A binder for this site on a bacterial SMI1/KNR4 family protein faces mixed chemistry: greasy and aromatic side chains lie among polar groups, whose burial costs them their hydrogen bonds to water.

Target sequence: MPFAQTGAGDHYCFFASGQHDGEMPVVLLWHDQDEARYLAKNLQDFIFHMLLNSMADQDTYNEVSDGEFREQLEKTMLTHARYLTPEQAQVLQTLLSRDIIDYEVALPKGRREAHRGLLTDTELASLRDELIPYDKFDHCFAYSTAS

Starting minibinder, 94 residues: SRRLFLLLNILLLAALLLESGNAEALARRASDDEEFAREFVEKYREKLREHYGDDDTRVDYAQKGDSVDFIVDAGGREIVFRFSDGVATVAVSR

Structure prediction before any mutation:
């Protein structure tokens, strides 16, 4: 689950590093630190994932105009595209050229929520699974402190 | 806008960690190496200015025992990243 899409305040993004010459996975840890959840294989994939989520992210839109939303995405692409693979950057640039659309997300208890973005949550999930496949994505594990 | 601020700062942190090559080393050096902490602050400040386009930003650090807090103020909002044992957490977001 993207950090920004869940919205409320005190969600944590952790950068776990266990290996000198290995990948540094990115995990999410809630404030009690008893459990972590894998978000990305490495920081590069995490940057792509976060940018992709922001392009579909209703919570971001609800606080800003369409013009400001597009401007912020463009600025963020300018500052972060250099950390992406050519394929990742091309996908995001293509999305950024689209018109902003309205769509609905089904929520628990029969609720529906209006969203705005450059892609839907369904398309977001498909692109994530295609471009940054990760066996451990969304898997939880016990997190223990070490000295 | 709080969520947008959080998103931007998570992305700026990720970019800086990626450029540094090792977040674990960052967390350890920040607690033991004031020059490294100041360098991190200056680099983060540069990225904030690139995004906001002005000097309405403040980045600082504070040692907290075995951890270091990086304190970011921009556009009337605040976020604090706490580094401990190679793990970065959002300690404050408002």
């Amino acid at each position: 689950m993207p950090f920004a899409q869940t919205g409320a305040g005190d969600h944590y993004c952790f950068f776990a590093s266990g290996q000198h010459d290995g990948e540094m996975p990115v995990v999410l840890l809630w404030h009690d630190q008893d459990e972590a959840r894998y978000l990305a294989k490495n920081l590069q994939d995490f940057i792509f994932h976060m940018l992709l989520n922001s392009m579909a992210d209703q919570d971001t839109y609800n606080e800003v105009s369409d013009g400001e939303f597009r401007e912020q995405l463009e600025k963020t692409m300018l500052t972060h595209a250099r950390y992406l693979t050519p394929e990742q950057a091309q996908v995001l640039q293509t999305l950024l050229s689209r018109d902003i659309i309205d769509y609905e997300v089904a929520l628990p208890k029969g609720r529906r929520e209006a969203h705005r973005g450059l892609l839907t949550d369904t398309e977001l999930a498909s692109l994530r699974d295609e471009l940054i496949p990760y066996d451990k994505f969304d898997h939880c594990f016990a997190y223990s402190t070490a000295s | 806008s709080r969520r947008l601020f959080l998103l931007l700062n998570i992305l700026l942190l990720a970019a800086l960690l990626l450029e540094s090559g090792n977040a674990e080393a960052l967390a350890r050096r920040a607690s033991d190496d004031e020059e490294f902490a100041r360098e991190f602050v200056e680099k983060y400040r540069e990225k904030l200015r690139e995004h906001y386009g002005d000097d309405d930003t403040r980045v600082d650090y504070a040692q907290k025992g075995d951890s270091v807090d990086f304190i970011v103020d921009a556009g009337g909002r605040e976020i604090v990243f706490r580094f401990s044992d190679g793990v970065a957490t959002v300690a404050v977001s408002r």

All structures and outcomes are computed rather than measured, with each effect judged by comparing predicted interfaces. Each trial alters the incumbent, the best design so far. Changed residues belong to the binder, and the partners they touch belong to the target.

## Trial 1

Q: Binder Leu11 rests against target Ile47, Met50, Leu51 and His80, Leu13 meets Phe15, and Glu24 hydrogen-bonds to Ser17. How do L11G, L13F and E24D affect the favourability of binding?

A: It is predicted to fall sharply, and the binder cannot be placed reliably. Stripping away Leu11's hydrophobic side chain may contribute.

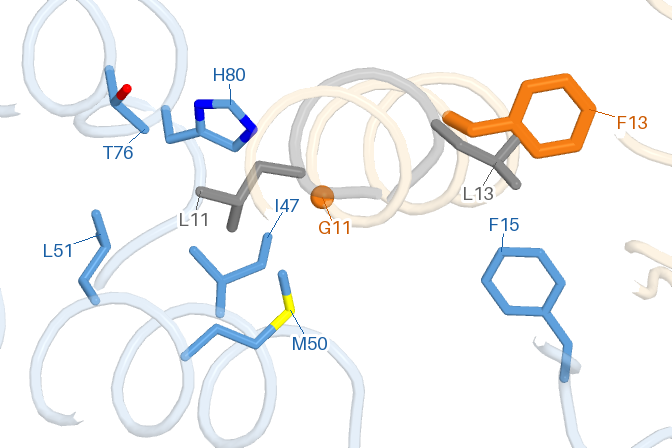
L11G and L13F near target Phe15, Met50 and His80, with old side chains gray, new ones orange and target residues blue. In every panel, a dashed line is a polar contact in that particular model; some don't hold up in repeat predictions, and the text doesn't count them.

## Trial 2

Q: In binder helix 3, Glu46 has no steady partner, while His51 hydrogen-bonds to Gln72 and touches Lys75. How do E46Q and H51Y alter the interaction?

A: The modelled interaction is enhanced, and both changes are kept. The binder shifts, with Tyr51 lying against target Thr79, His80 and Arg82 and hydrogen-bonding to Tyr83. The longer side chain plausibly suits this patch, though neither change is tested alone.

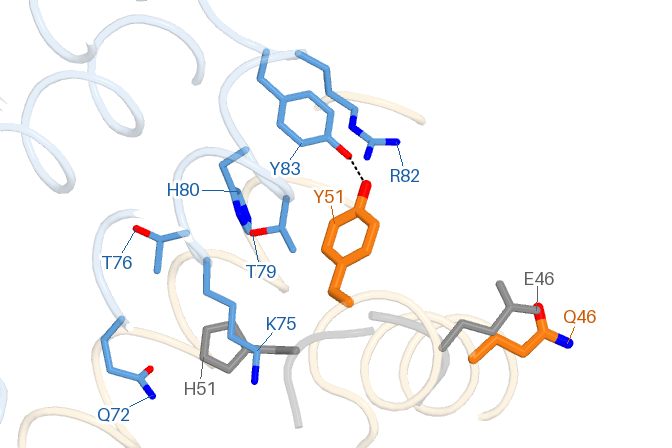
H51Y and E46Q, with target Gln72, His80 and Tyr83.

## Trial 3

Q: Binder Ile10 touches Phe46 and Met50, Leu11 touches Met50, Leu51 and His80, and loop residue Gly86 grazes Phe15. Is complex formation favoured by I10E, L11S and G86Y?

A: It is strongly disfavoured in the prediction, which finds no dependable arrangement. Polar side chains probably suit this greasy surface poorly.

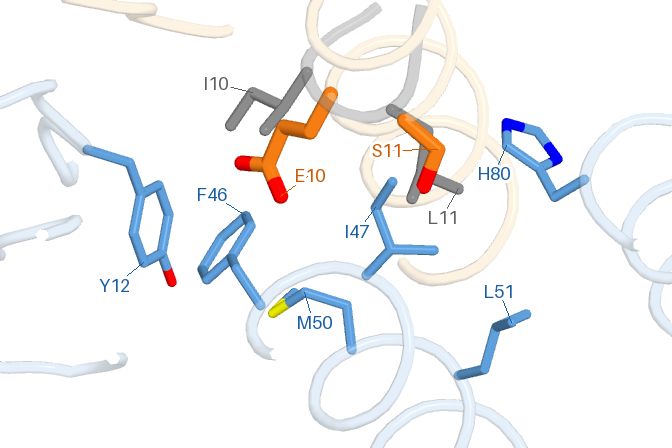
L11S and I10E near target Phe46, Met50 and Leu51.

## Trial 4

Q: Binder Leu7 lies against Met50 and Tyr61, while Tyr52 and Val92 only skim the target. What do L7R, Y52F and V92A do to the favourability of binding?

A: Computed favourability drops steeply, leaving the binder's placement uncertain. Putting arginine's charge against nonpolar partners may be costly.

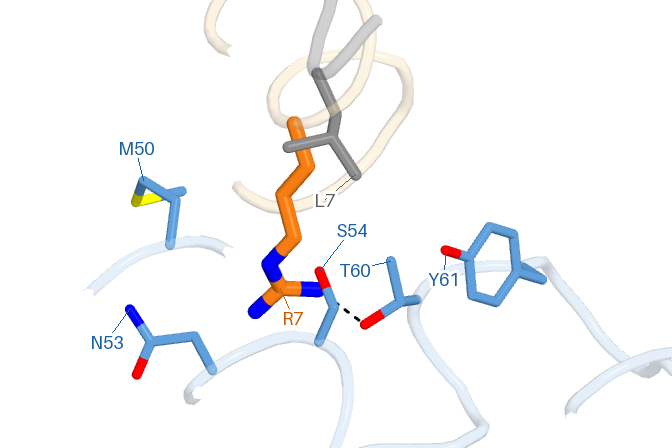
L7R near target Met50 and Tyr61.

## Trial 5

Q: Binder Ala14, in helix 1, touches Ile47, and Val87, in strand 4, touches Phe14 and Ser17. How do A14M and V87N alter the interaction?

A: The predicted interaction is greatly diminished. Methionine reaches target Phe14, Leu43, Phe46 and Ile47, and asparagine bonds to Ala16's backbone, but binder Ala88 loses its backbone bond to Phe15. The added bulk may displace the strand.

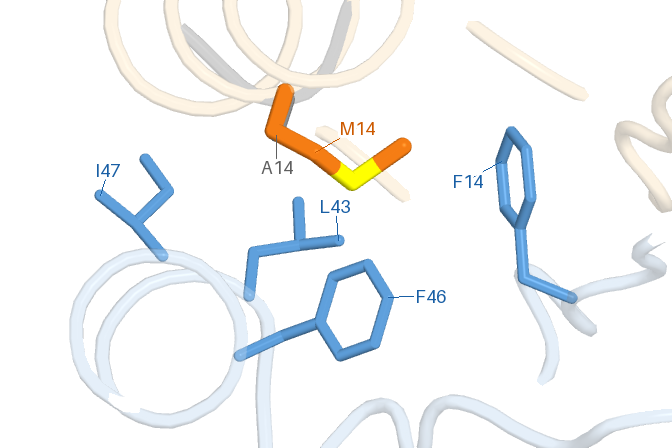
A14M among target Phe14, Leu43, Phe46 and Ile47.

## Trial 6

Q: Binder Leu11 contacts Met50, Leu51 and His80, and Glu24, in helix 2, contacts Met24. Do L11F and E24Q favour complex formation?

A: They are predicted to disfavour it strongly. Phe11 adds target Ile47 and Thr76, but Gln24 makes little contact and binder Leu7 leaves Met50. The ring may disturb neighbouring packing.

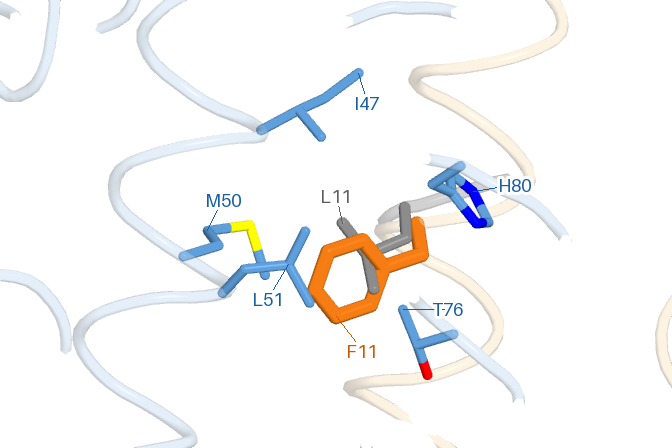
L11F near target Ile47, Met50 and Thr76.

## Trial 7

Q: Binder Tyr51 hydrogen-bonds to Tyr83, and Val92 brushes Gly9, Asp10 and His11. How does the favourability of binding respond to Y51F and V92P?

A: It goes far down in the model. Phe51 moves to target Gln72, Lys75 and Thr79, while Pro92 meets Tyr12. The missing hydroxyl probably anchored the ring, though proline may also strain the strand.

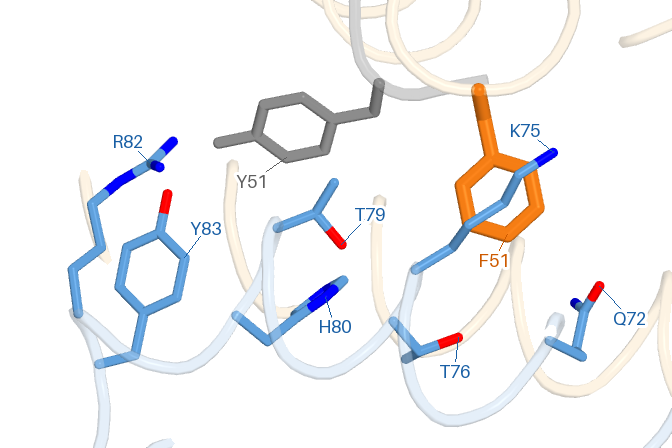
Y51F near target Lys75, Thr79 and Tyr83.

## Trial 8

Q: Binder Leu8 grazes Thr76, and Leu11 sits against Met50, Leu51 and His80. What happens to the interaction with L8R and L11N?

A: It is expected to weaken greatly. Arg8 only skims Gln72, Asn11 retains just His80, and strand 4 loses contacts. Asparagine seems too short and polar to replace leucine.

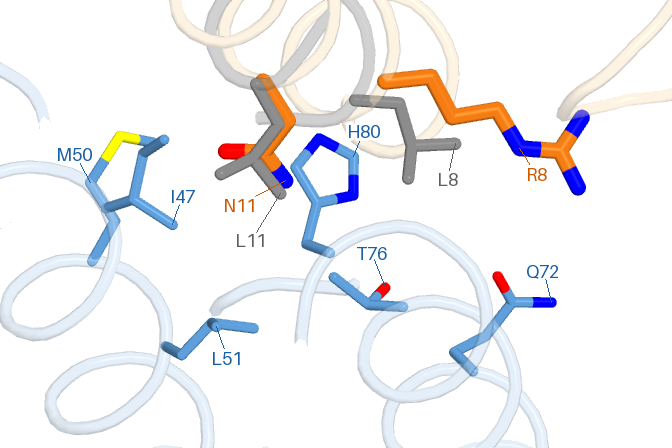
L11N and L8R near target Met50, Gln72 and His80.

## Trial 9

Q: Binder Glu24 leans on Met24, and terminal Arg94 lightly touches Asp10 and nearby residues. Is complex formation favoured by E24K and R94Y?

A: It is predicted to be disfavoured. Both new side chains make only glancing contact, and binder Ala88 stops packing against Phe15. The contacts offer no clear explanation.

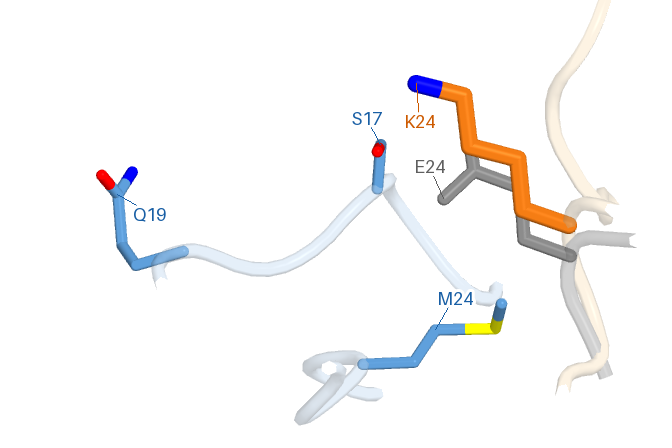
E24K near target Ser17, Gln19 and Met24.

## Trial 10

Q: Binder Leu18 touches Gln44 and Tyr83, while Ala88 touches Phe15 and bonds to its backbone. How do L18A and A88G affect the favourability of binding?

A: Predicted favourability goes down. Ala18 keeps only Tyr83, Gly88 bonds to Phe14 instead, and binder Val90 loses its backbone bond to Cys13. Thinner packing and a more flexible strand could both matter.

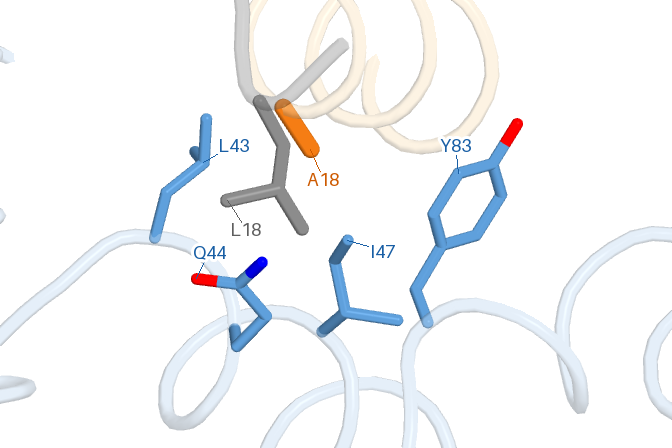
L18A near target Leu43, Gln44 and Tyr83.

## Trial 11

Q: Binder Tyr51 bonds to Tyr83, and Val90 pairs backbones with Cys13. How do Y51F and V90A alter the interaction?

A: The computed interaction is much diminished. The binder shifts, leaving Phe51 on Lys75 and Thr79, and Ala90 on Ala4. Losing hydrogen bonds at both positions is a likely cause.

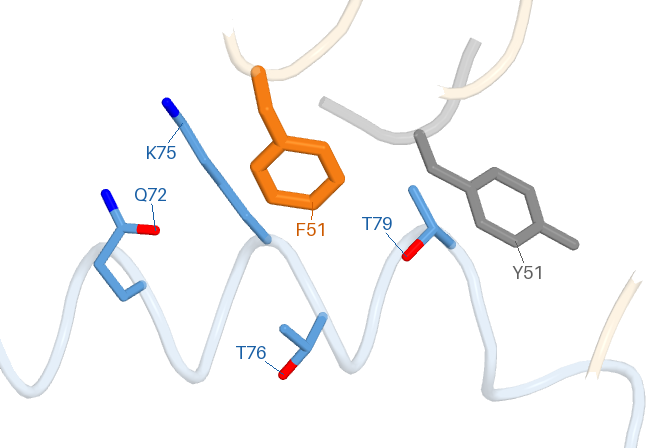
Y51F near target Lys75 and Thr79, with the old binder overlaid on the new pose.

## Trial 12

Q: Binder Tyr51 engages Thr79, His80, Arg82 and Tyr83, and Ala88 pairs with Phe15. Do Y51H and A88Y favour complex formation?

A: They heavily disfavour it in the model. His51 scarcely reaches Lys75 and Thr79, and Tyr88 touches Phe15 without the backbone bond. Histidine may be too short, and tyrosine too bulky for strand pairing.

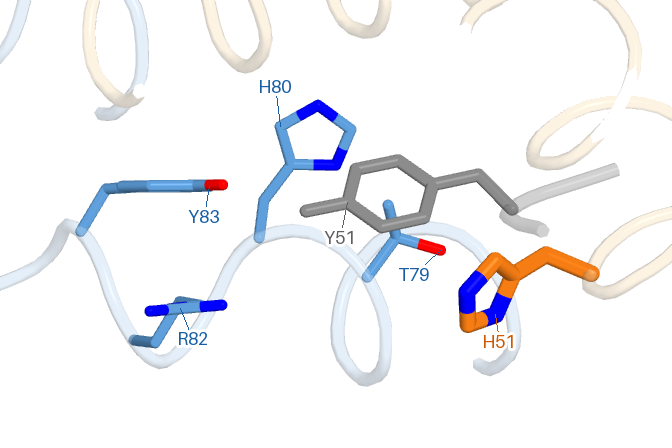
Y51H near target Thr79, His80, Arg82 and Tyr83.

## Trial 13

Q: Binder Leu4 touches Tyr61 and bonds to Thr60's backbone, Glu24 meets Met24, and Tyr52 grazes Thr79. How do L4E, E24A and Y52F affect the favourability of binding?

A: It is predicted to plunge. Glu4 keeps both contacts, Ala24 makes few and Phe52 has no steady partner. The binder shifts, and its Tyr51 leaves His80 and Arg82, which may explain the drop.

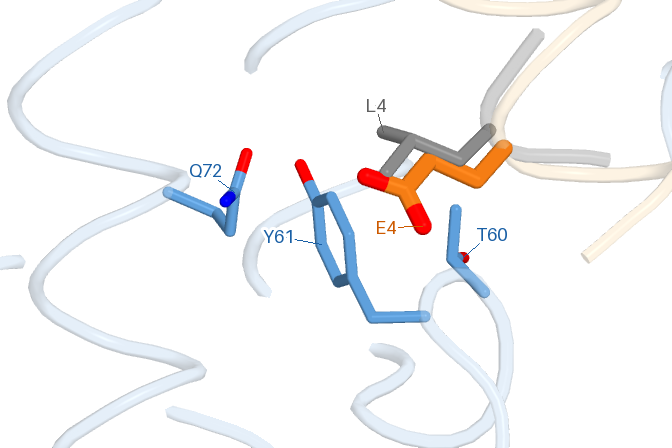
L4E near target Thr60, Tyr61 and Gln72.

## Trial 14

Q: Binder Glu24 touches Met24, Glu35 has no lasting contact, and Ala88 pairs with Phe15. How do E24A, E35A and A88L alter the interaction?

A: The modelled interaction is far weaker. Leu88 meets Phe14 without a backbone bond, and binder Tyr51 loses its bond to Tyr83. Bulk at position 88 may again obstruct pairing.

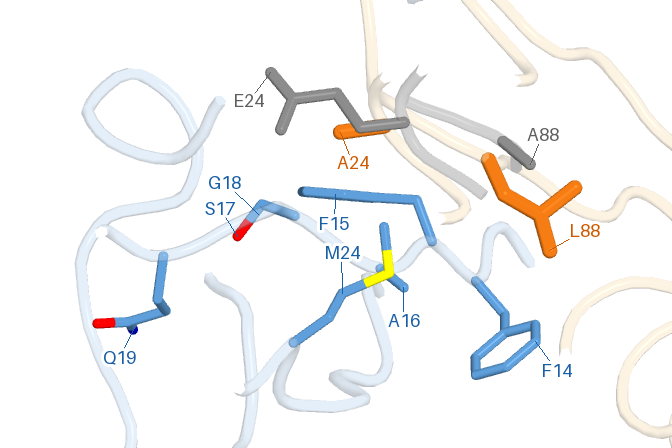
A88L and E24A near target Phe14, Phe15 and Met24.

## Trial 15

Q: Binder Leu11 contacts Met50, Leu51 and His80, Leu18 contacts Gln44 and Tyr83, and Ala27 has no steady partner. Is complex formation favoured by L11Y, L18I and A27L?

A: It is predicted to be favoured, and all three enter the incumbent. Tyr11 keeps leucine's partners, adds Thr76 and hydrogen-bonds to Leu51's backbone. Ile18 adds Leu43, and Leu27 reaches Met24. The hydroxyl may explain the contrast with phenylalanine at position 11, but no change can take sole credit.

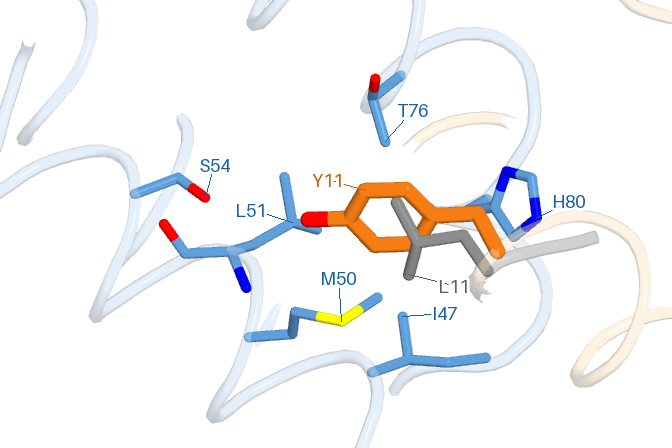
L11Y near target Met50, Leu51, Thr76 and His80.

## Trial 16

Q: Binder Leu8 brushes Gln72 and Thr76, while Ile10 rests on Tyr12, Phe46 and Met50. How do L8P and I10V affect the favourability of binding?

A: Computed favourability declines. Pro8 has no steady contact, and the shorter Val10 loses Tyr12. Proline may also distort helix 1.

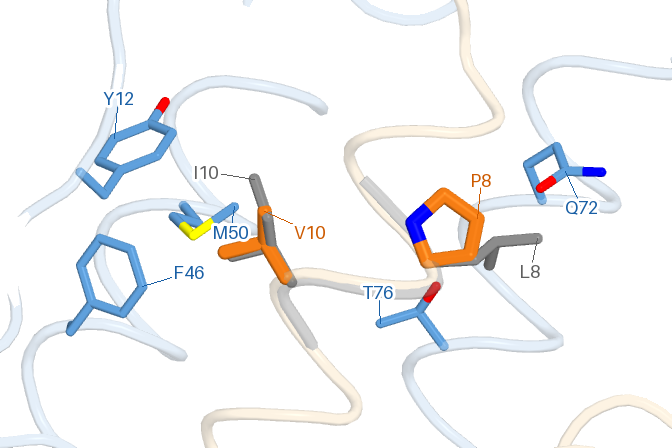
I10V and L8P near target Tyr12, Phe46 and Thr76.

## What the target wants

The best design carries E46Q, H51Y, L11Y, L18I and A27L. Its interface is confidently predicted and ranks far above the starting one.

Final sequence: SRRLFLLLNIYLLAALLIESGNAEALLRRASDDEEFAREFVEKYRQKLREYYGDDDTRVDYAQKGDSVDFIVDAGGREIVFRFSDGVATVAVSR

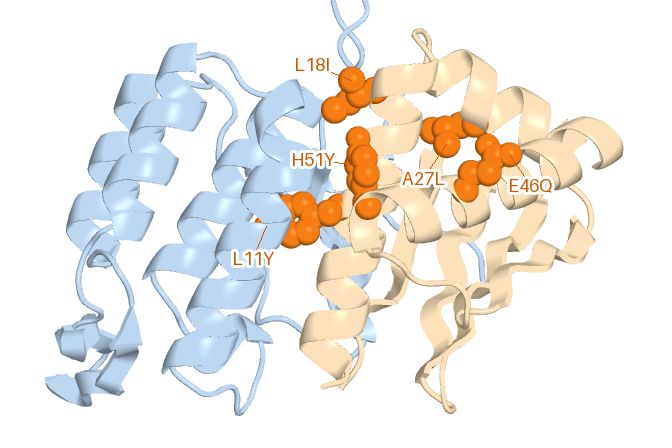
The final complex, with the target pale blue, the binder pale orange and side chains that differ from the start as orange spheres.

The predictions favour a hydrophobic face on binder helix 1: Leu7 against target Thr60 and Tyr61, Ile10 against Phe46 and Met50, a small Ala14 against Ile47, and Ile18 against Leu43 and Tyr83. Tyrosines at binder positions 11 and 51 combine packing with hydrogen bonds, to the backbone of target Leu51 and to Tyr83 respectively. Binder Leu27 covers target Met24, while strand 4, with alanine at 88, pairs with the backbone of target Tyr12 and Phe14.

Because changes come in groups, each preference is an inference. The predictions discourage charged or small polar residues on the hydrophobic face, phenylalanine at 11 or 51, bulk at 14 or 88, and proline within the contacting helix or strand.